# Side-chain replacements in a minibinder for a lipocalin-like protein

The target is a lipocalin-like domain-containing protein.

Target sequence: MKFTGTVWFLVSLGWAGSAAAADPFYIGRWTFTAATVAPWADPHRKPDDAERARLMGKAVVFKAGEISGPRPFACTKPQYKVTDYGPDMIFQGAFDEMRRTDKKADPKALATSLGLSGARIRTLETGCEIDVHFVDDTTAEVGLNNYVYTLKKL

Starting binder: MKTITVEYNGREYVANKKPRLFPYIGGRITVKVDLTAVDDPDFPAPVHLSAFREDGELRYRHIGDPELFELVIDELLDEIDDIVEERFDEYDNN

A model of the two together, with the target as the first chain:
């Protein structure tokens, strides 16, 4: 009777709560570390150097109840969903839209050139004005104007 | 917002979120409409459309499935027009 009661009591009491599920992989602090002129860049518009300068080195912090960061990445009531997009659907369909004026455009090849390989690209839908496309659990990409920005998780 | 429902490929979908704009990409505004299958919440069918001006008039083009685009635009045109026009006015005046 001695060991059975003691073991049951300790397992049931306290430390089950300490095994709470880990945060989703995207929760945390992500820093803008790179900006590449996007494949969809309008050749009649200069890239926005002021935008790039404003964003580089800044952080986007994903929390369960908010996203903090520079505009347009802040969000007061995010509704997160992790899903898979094809190369034709990432960056709001920008690669697919390129085919209208550039018949050589290949969404799979363009995505691969940005490190987004395969038929299924892990994507965080935020419920706000941003989708995030993941190269891996610590490297992500977002499109804005004529740039693809790279985010690194610290 | 009033919930809308569309039927597509033998499945019923609901849109109960306001259409959302995405940041300006490549001279276009993208609108996203979130559809979720009524019988399977893990079976989404998001609809994207490209908004642009042509000859001073607001135009929309599907991204992806044209049939799903037409169902969504028929139900939500006035709401989409309002948010897109406001965003274009911000770009033109700023």
């Amino acid at each position: 009777m001695k060991f059975t009661g003691t073991v049951w009591f300790l397992v049931s009491l306290g430390w089950a709560g300490s095994a709470a599920a880990a945060d989703p992989f995207y929760i945390g602090r992500w820093t803008f570390t790179a900006a590449t002129v996007a494949p969809w860049a309008d050749p009649h518009r200069k890239p926005d150097d002021a935008e790039r300068a404003r964003l580089m080195g800044k952080a986007v912090v994903f929390k369960a109840g908010e996203i903090s960061g520079p505009r347009p990445f802040a969000c007061t009531k995010p509704q997160y969903k992790v899903t898979d997009y094809g190369p034709d659907m990432i960056f709001q369909g920008a690669f697919d839209e390129m085919r209208r004026t550039d018949k050589k455009a290949d969404p799979k090849a363009l995505a691969t050139s940005l490190g987004l390989s395969g038929a299924r690209i892990r994507t965080l839908e935020t419920g706000c004005e941003i989708d995030v496309h993941f190269v891996d659990d610590t490297t992500a990409e977002v499109g804005l104007n004529n740039y693809v920005y790279t985010l690194k998780k610290l | 917002m009033k919930t809308i429902t569309v039927e597509y490929n033998g499945r019923e979908y609901v849109a109960n979120k306001k259409p959302r704009l995405f940041p300006y990409i490549g001279g276009r505004i993208t609108v996203k409409v979130d559809l979720t299958a009524v019988d399977d919440p893990d079976f989404p069918a998001p609809v994207h459309l490209s908004a642009f001006r042509e000859d001073g008039e607001l135009r929309y083009r599907h991204i992806g499935d044209p049939e799903l685009f037409e169902l969504v635009i028929d139900e939500l045109l006035d709401e989409i027009d309002d948010i897109v026009e406001e965003r274009f006015d911000e770009y033109d005046n700023n």

All structures and binding outcomes here are computed predictions, not laboratory measurements.

## Step 1: Arg28His + Thr30Asn

Binder Arg28 rests against target Glu97, and binder Thr30 against target Gln92. Can replacing them with histidine and asparagine be regarded as beneficial?

Result: No, it is predicted to be detrimental. No reliable pose emerges, so contacts cannot explain why. The starting binder remains the working design, which changes only when a step improves on it.

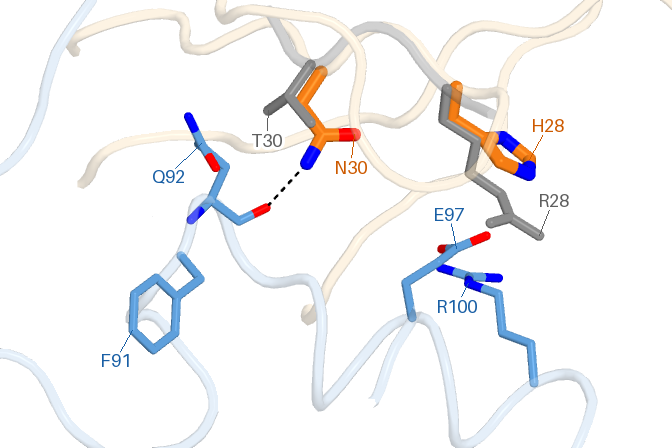
Arg28His + Thr30Asn near target Gln92 and Glu97, with old side chains gray, new ones orange and target residues blue. The close-ups each come from a single predicted structure, whose polar contacts are dashed; some don't hold up in repeat predictions, and the text doesn't count them.

## Step 2: Lys17Leu + Ile63Ala

In the binder's loops, Lys17 hydrogen-bonds to target Gln79 and Ile63 grazes target Gln92 and Glu97. Do these replacements strengthen, weaken or preserve binding?

Result: They weaken it, by this estimate. The pose is uncertain, though leucine cannot supply lysine's hydrogen bond.

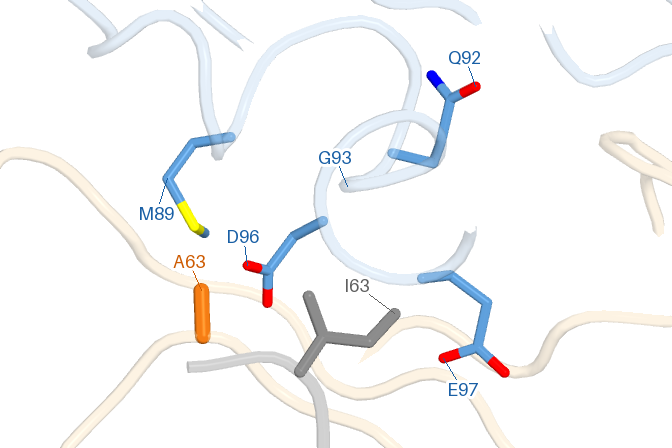
Ile63Ala, laid onto the earlier pose, near target Gln92, Asp96 and Glu97.

## Step 3: Phe22Ala + Lys32Ile

On the binder's strands, Phe22 lies against target Gln92 and Glu129 through Asp131, while Lys32 forms salt bridges with target Glu125 and Asp131. Is binding better with these replacements?

Result: No, it is predicted to be worse, with no dependable pose. Lost bulk, lost charge or both may be responsible.

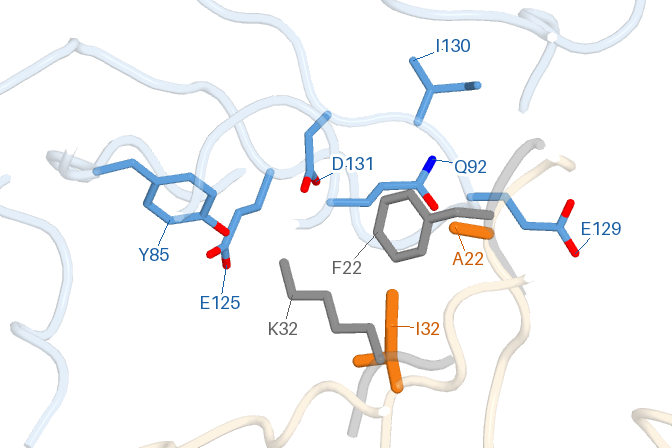
Phe22Ala + Lys32Ile near target Gln92, Glu125 and Asp131.

## Step 4: Arg20Ser + Arg28Trp

Binder Arg20, on a strand, touches target Gly127 and hydrogen-bonds to the target's Cys128 backbone; binder Arg28 meets target Glu97. Is this pair of replacements beneficial?

Result: No, it is computed to be detrimental. The binder cannot be placed reliably, leaving the cause open.

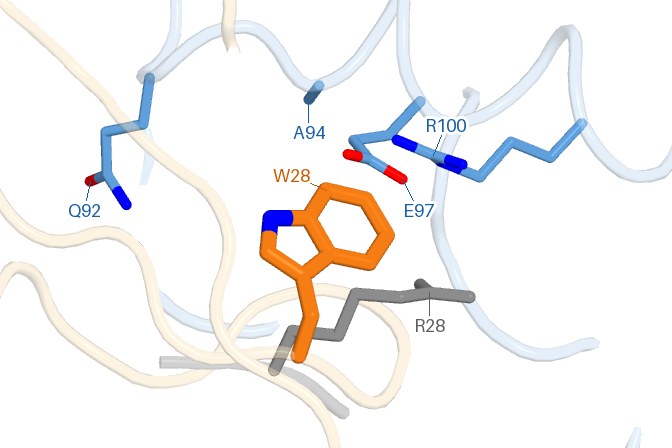
Arg28Trp near target Glu97 and Arg100.

## Step 5: Arg20Phe + Arg87Val

Binder Arg20 contacts target Gly127 and Cys128, and Arg87 on the binder's helix pairs with target Glu129. What is the best estimate of these replacements' effect?

Result: Predicted binding weakens. The pose is unresolved, but removing two positive charges near an acidic loop plausibly hurts.

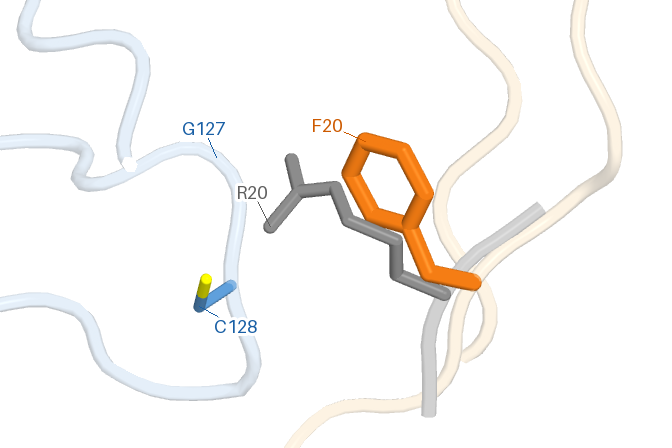
Arg20Phe beside target Gly127 and Cys128.

## Step 6: Leu21Arg + Phe22Leu

Binder Leu21 only brushes target Glu129, while binder Phe22 covers target Gln92 and Glu129 through Asp131. Does the altered binder bind better?

Result: No, worse, as modelled. Without a trustworthy pose, the missing aromatic ring is only one possible cause.

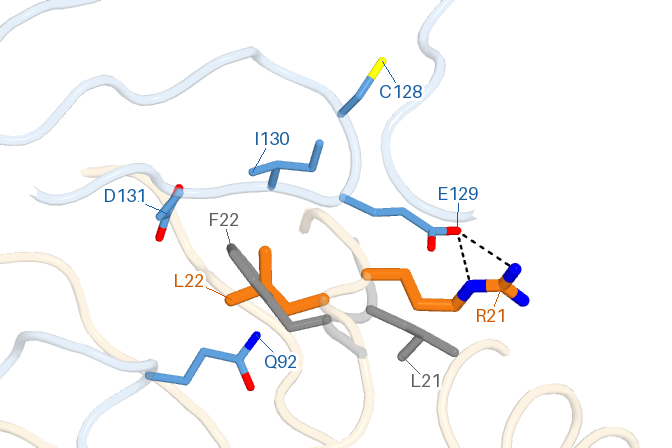
Leu21Arg + Phe22Leu near target Gln92 and Glu129.

## Step 7: Arg20Gly + Thr30Trp

Binder Arg20 meets target Gly127 and Cys128, and binder Thr30 touches target Gln92. Can these strand replacements be considered helpful?

Result: No, they are predicted to be harmful, and the placement is uncertain. Glycine may loosen the strand, or tryptophan may crowd the interface.

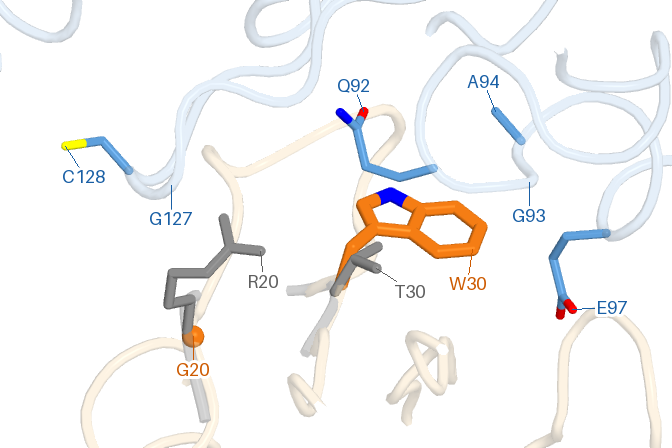
Arg20Gly + Thr30Trp near target Gln92, Gly127 and Cys128.

## Step 8: Lys17Leu + Pro23Arg

In the binder's loops, Lys17 hydrogen-bonds to target Gln79 and Pro23 nestles against target Glu129 and Leu144. Is binding strengthened, weakened or preserved?

Result: Weakened, by this estimate. No convincing pose appears; arginine may be too large for proline's space, but the lost lysine could also matter.

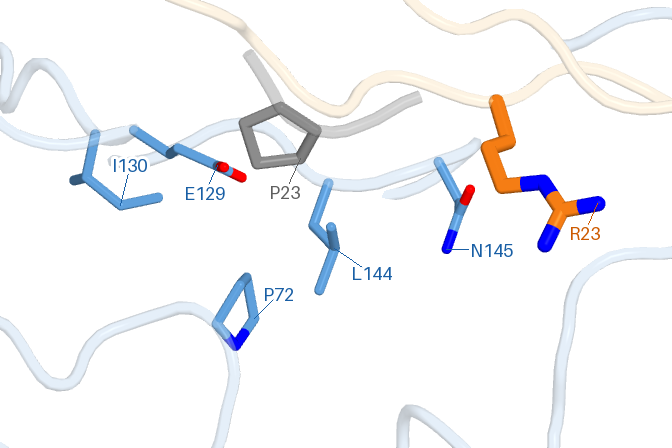
Pro23Arg, laid onto the earlier pose, near target Glu129 and Leu144.

## Step 9: Tyr24Lys + Pro44His

Binder loop residue Tyr24 shares a backbone hydrogen bond with target Asn145, and binder strand residue Pro44 skims target Lys81. Does binding improve?

Result: Yes, it is predicted to be far better, and both replacements enter the working design. Lys24 keeps the backbone bond and adds a side-chain bond to Asn145, while His44 makes no lasting contact.

The pose shifts: binder Gly26 also bonds to Asn145's backbone and binder Tyr91 reaches target Leu144, although some contacts go, including binder Lys32's bridge to target Glu125. The richer bonding around Asn145 probably helps, but neither replacement is tested alone.

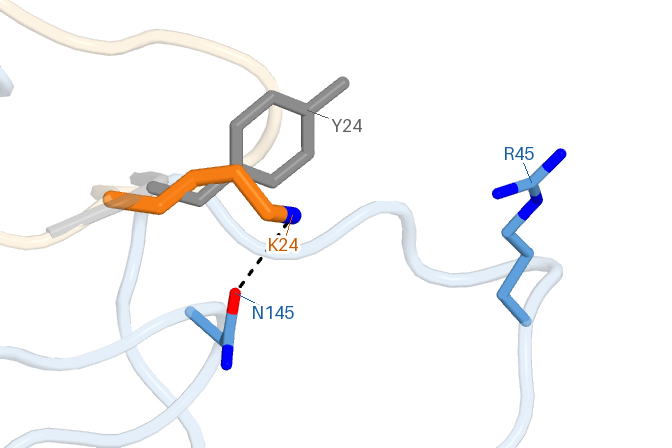
Tyr24Lys near target Arg45 and Asn145.

## Step 10: Leu21Phe + Ile25Thr

Binder Leu21 grazes target Glu129, and binder loop residue Ile25 sits against target Trp40 and Gly143. Are these replacements beneficial?

Result: No, they are predicted to be detrimental. Phe21's backbone bonds to Glu129, but Thr25 keeps only Trp40, and binder Lys24 loses its side-chain bond. Smaller, polar threonine probably covers the tryptophan less well.

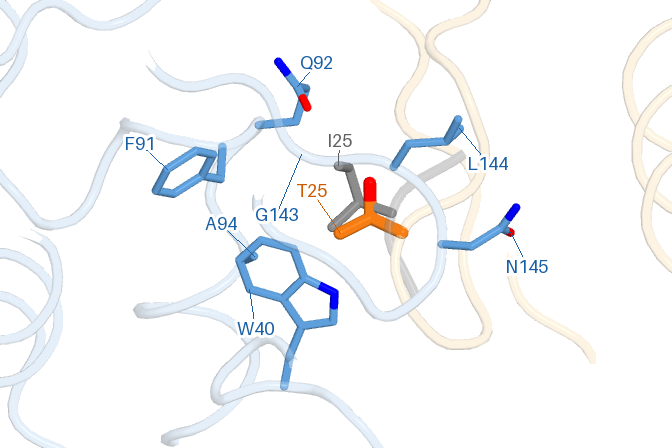
Ile25Thr near target Trp40 and Gly143.

## Step 11: Pro23Ala + Ile73Leu

Binder Pro23 now touches target Pro72, while Ile73 on the binder's helix has no steady target contact. Do these replacements strengthen, weaken or preserve binding?

Result: They strengthen it, by this estimate, and both join the working design. Ala23 still touches Pro72 and gains a backbone-to-backbone hydrogen bond with target Glu129. Binder Arg87 and Glu90 gain salt bridges to target Glu129 and Arg71, respectively.

Alanine has the backbone NH that proline lacks, a likely explanation. Leu73 makes no steady target contact but could contribute indirectly.

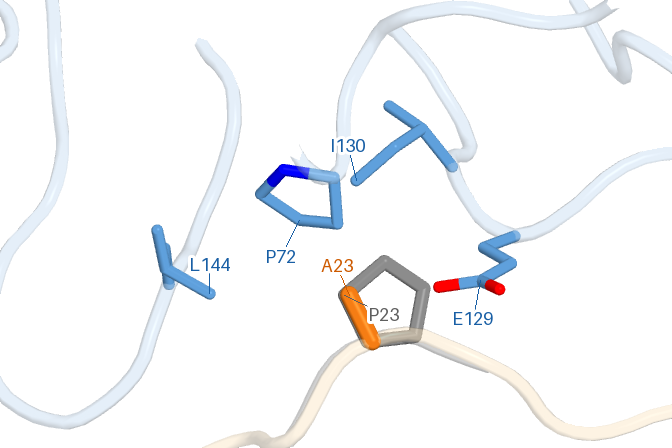
Pro23Ala near target Pro72 and Glu129.

## Step 12: Leu21Ile + Lys24Leu

Binder Leu21 brushes target Glu129, and binder Lys24 holds target Asn145 through both backbone and side chain. Is binding better after these replacements?

Result: No, it is predicted to be far worse. Ile21 remains peripheral. Leu24 keeps the backbone bond, but its side chain merely rests on Asn145, suggesting that this amide prefers a hydrogen-bonding partner.

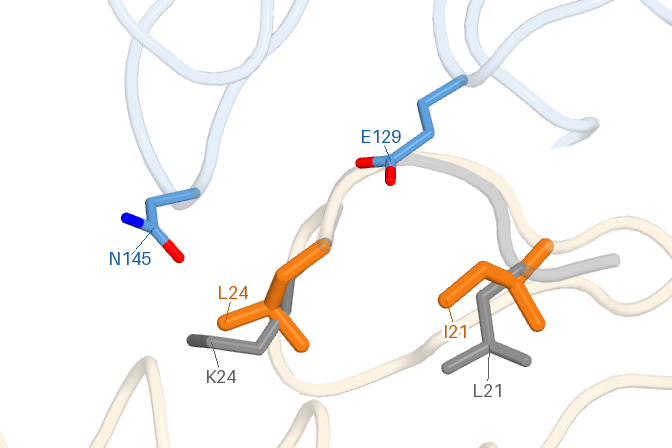
Leu21Ile + Lys24Leu near target Glu129 and Asn145.

## Step 13: Phe22Ile + Gly26Gln

Binder Phe22 lies against target Gln92 and Glu129, and binder Gly26 bonds to the target's Asn145 backbone. Can these replacements be regarded as beneficial?

Result: No, they are computed to be strongly detrimental. Ile22 keeps both partners, but the pose shifts, Gln26 trades Asn145 for target Trp40, and binder Lys24 loses its side-chain bond. The loop may need glycine's compactness or flexibility.

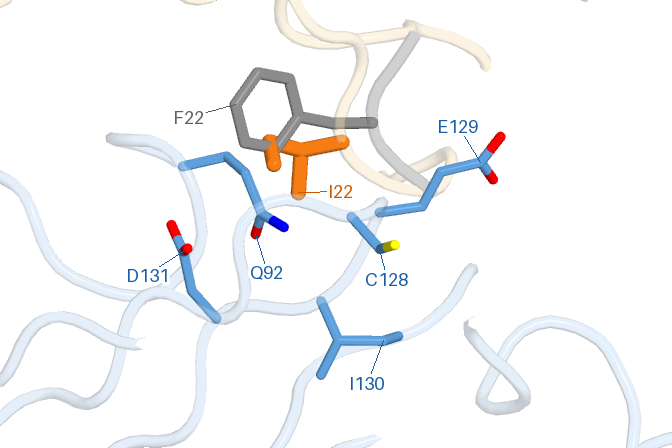
Phe22Ile near target Gln92 and Glu129.

## Step 14: Ala23Asn + Arg87Ile

Binder Ala23 touches target Pro72 and bonds to the backbone of target Glu129, which also pairs with binder Arg87. How is binding expected to respond?

Result: It weakens greatly, by this estimate. Asn23 adds hydrogen bonds to target Gln92 and Gly143, yet the Pro72 contact, the salt bridge and binder Lys24's side-chain bond disappear. These losses apparently outweigh the gains.

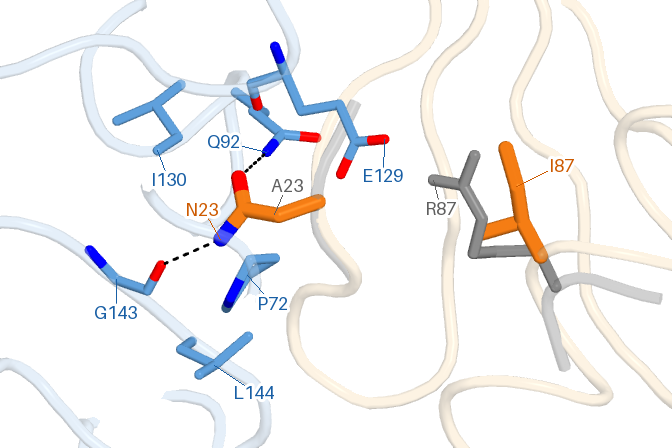
Ala23Asn + Arg87Ile near target Pro72, Gln92 and Glu129.

## Step 15: Phe22Lys + Ile25Ala

Binder Phe22 contacts target Gln92 and Glu129, and binder Ile25 fits against target Trp40, Gln92 and Gly143. Does this variant bind better?

Result: No, far worse, as modelled. Lys22 forms a salt bridge with target Asp131 but leaves Glu129, and Ala25 reaches only Trp40. The charge pair probably cannot repay the lost nonpolar packing.

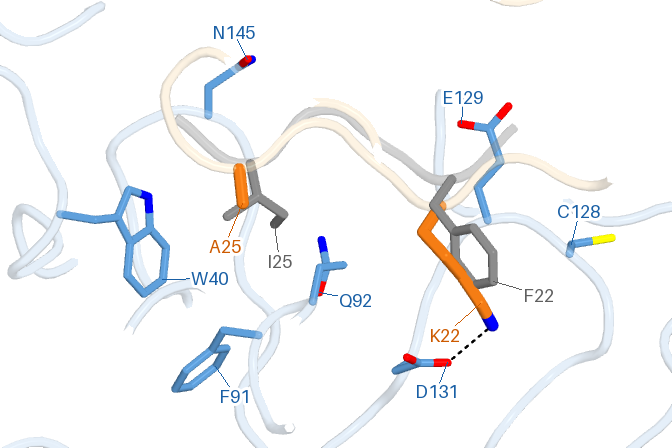
Phe22Lys + Ile25Ala near target Trp40, Gln92 and Asp131.

## Step 16: Arg20Tyr + Lys24Leu

Binder Arg20 hydrogen-bonds to the target's Cys128 backbone, and binder Lys24 to target Asn145. Do these replacements benefit engagement?

Result: No, they are predicted to be very detrimental. Both side-chain bonds vanish, although Tyr20 lies against target Gly127 and Cys128. Binder Glu90 and Tyr91 also lose their contacts. Leu24, shared with step 12, is the likelier cause.

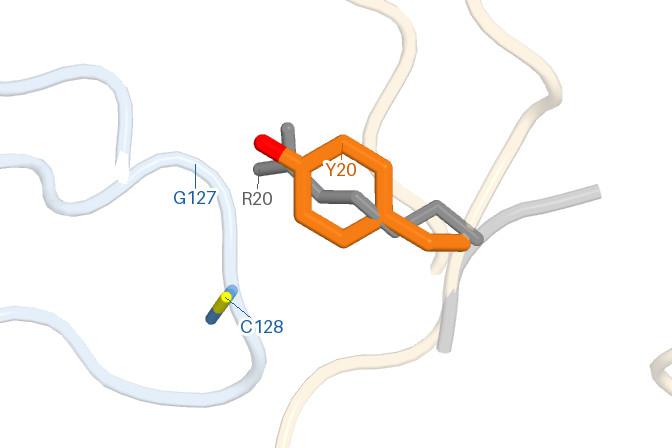
Arg20Tyr beside target Gly127 and Cys128.

## Step 17: Arg20Leu + Arg28Tyr

Binder Arg20 meets target Gly127 and Cys128, and binder Arg28 leans on target Glu97. Do these replacements strengthen, weaken or preserve binding?

Result: They roughly preserve it, by this estimate, and are not kept. Leu20 touches Cys128 without a hydrogen bond, Tyr28 gains one to Glu97, and binder Glu90 loses its salt bridge. Gains may offset losses, or these contacts may matter little.

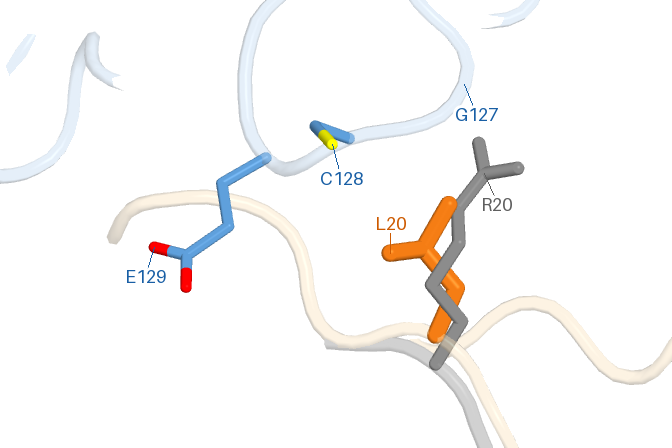
Arg20Leu near target Gly127, Cys128 and Glu129.

## Step 18: Lys24Ile + Arg61Glu

Binder Lys24 bonds to target Asn145, while binder strand residue Arg61 pairs with target Glu97 close to the target's like-charged Arg100. Is binding better with these replacements?

Result: No, it is predicted to be worse. Glu61 pairs with Arg100 but sits near Glu97, exchanging one repulsion for another. Ile24 lacks the side-chain bond, and binder Glu90 and Tyr91 lose their contacts, which may explain the decline.

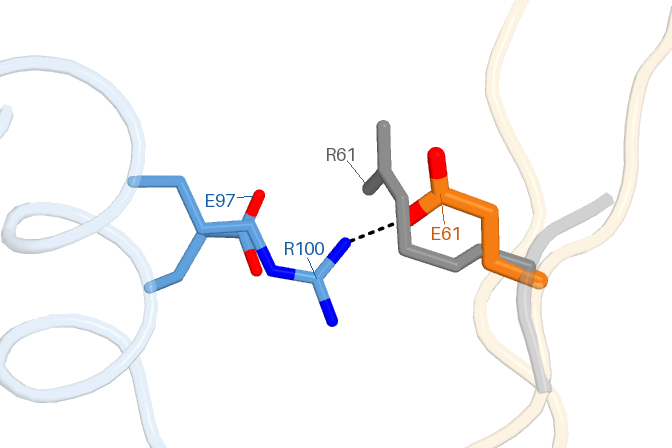
Arg61Glu near target Glu97 and Arg100.

## What this target wants from a binder

The best design carries Pro23Ala + Tyr24Lys + Pro44His + Ile73Leu. It is predicted to bind far better than the starting binder, with a confidently modelled interface.

Final binder: MKTITVEYNGREYVANKKPRLFAKIGGRITVKVDLTAVDDPDFHAPVHLSAFREDGELRYRHIGDPELFELVLDELLDEIDDIVEERFDEYDNN

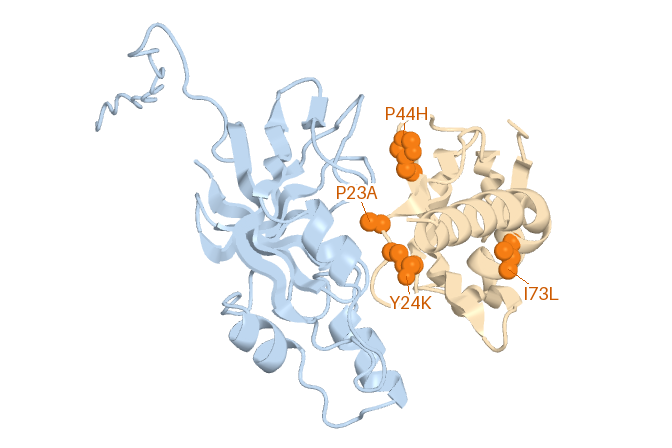
The final complex, with the target pale blue, the binder pale orange and side chains that differ from the start as orange spheres.

The predictions favor an interface built on binder positions 22 to 26, whose backbone hydrogen-bonds to target Glu129 and Asn145. Because replacements come in pairs, individual preferences are inferred: phenylalanine at 22 against target Gln92 and Glu129, a small residue with a free backbone NH at 23, lysine at 24 to bond with Asn145, a bulky nonpolar side chain at 25 against target Trp40, and glycine at 26.

The binder's helix appears to add support, with Arg87 and Glu90 opposite target Glu129 and Arg71, and Tyr91 against target Leu144 and Asn145. Binder positions 20 and 28 tolerate leucine and tyrosine together. The predictions disfavor nonpolar side chains at 24, smaller ones at 25, and new polar contacts gained at the expense of the loop's hold on Asn145.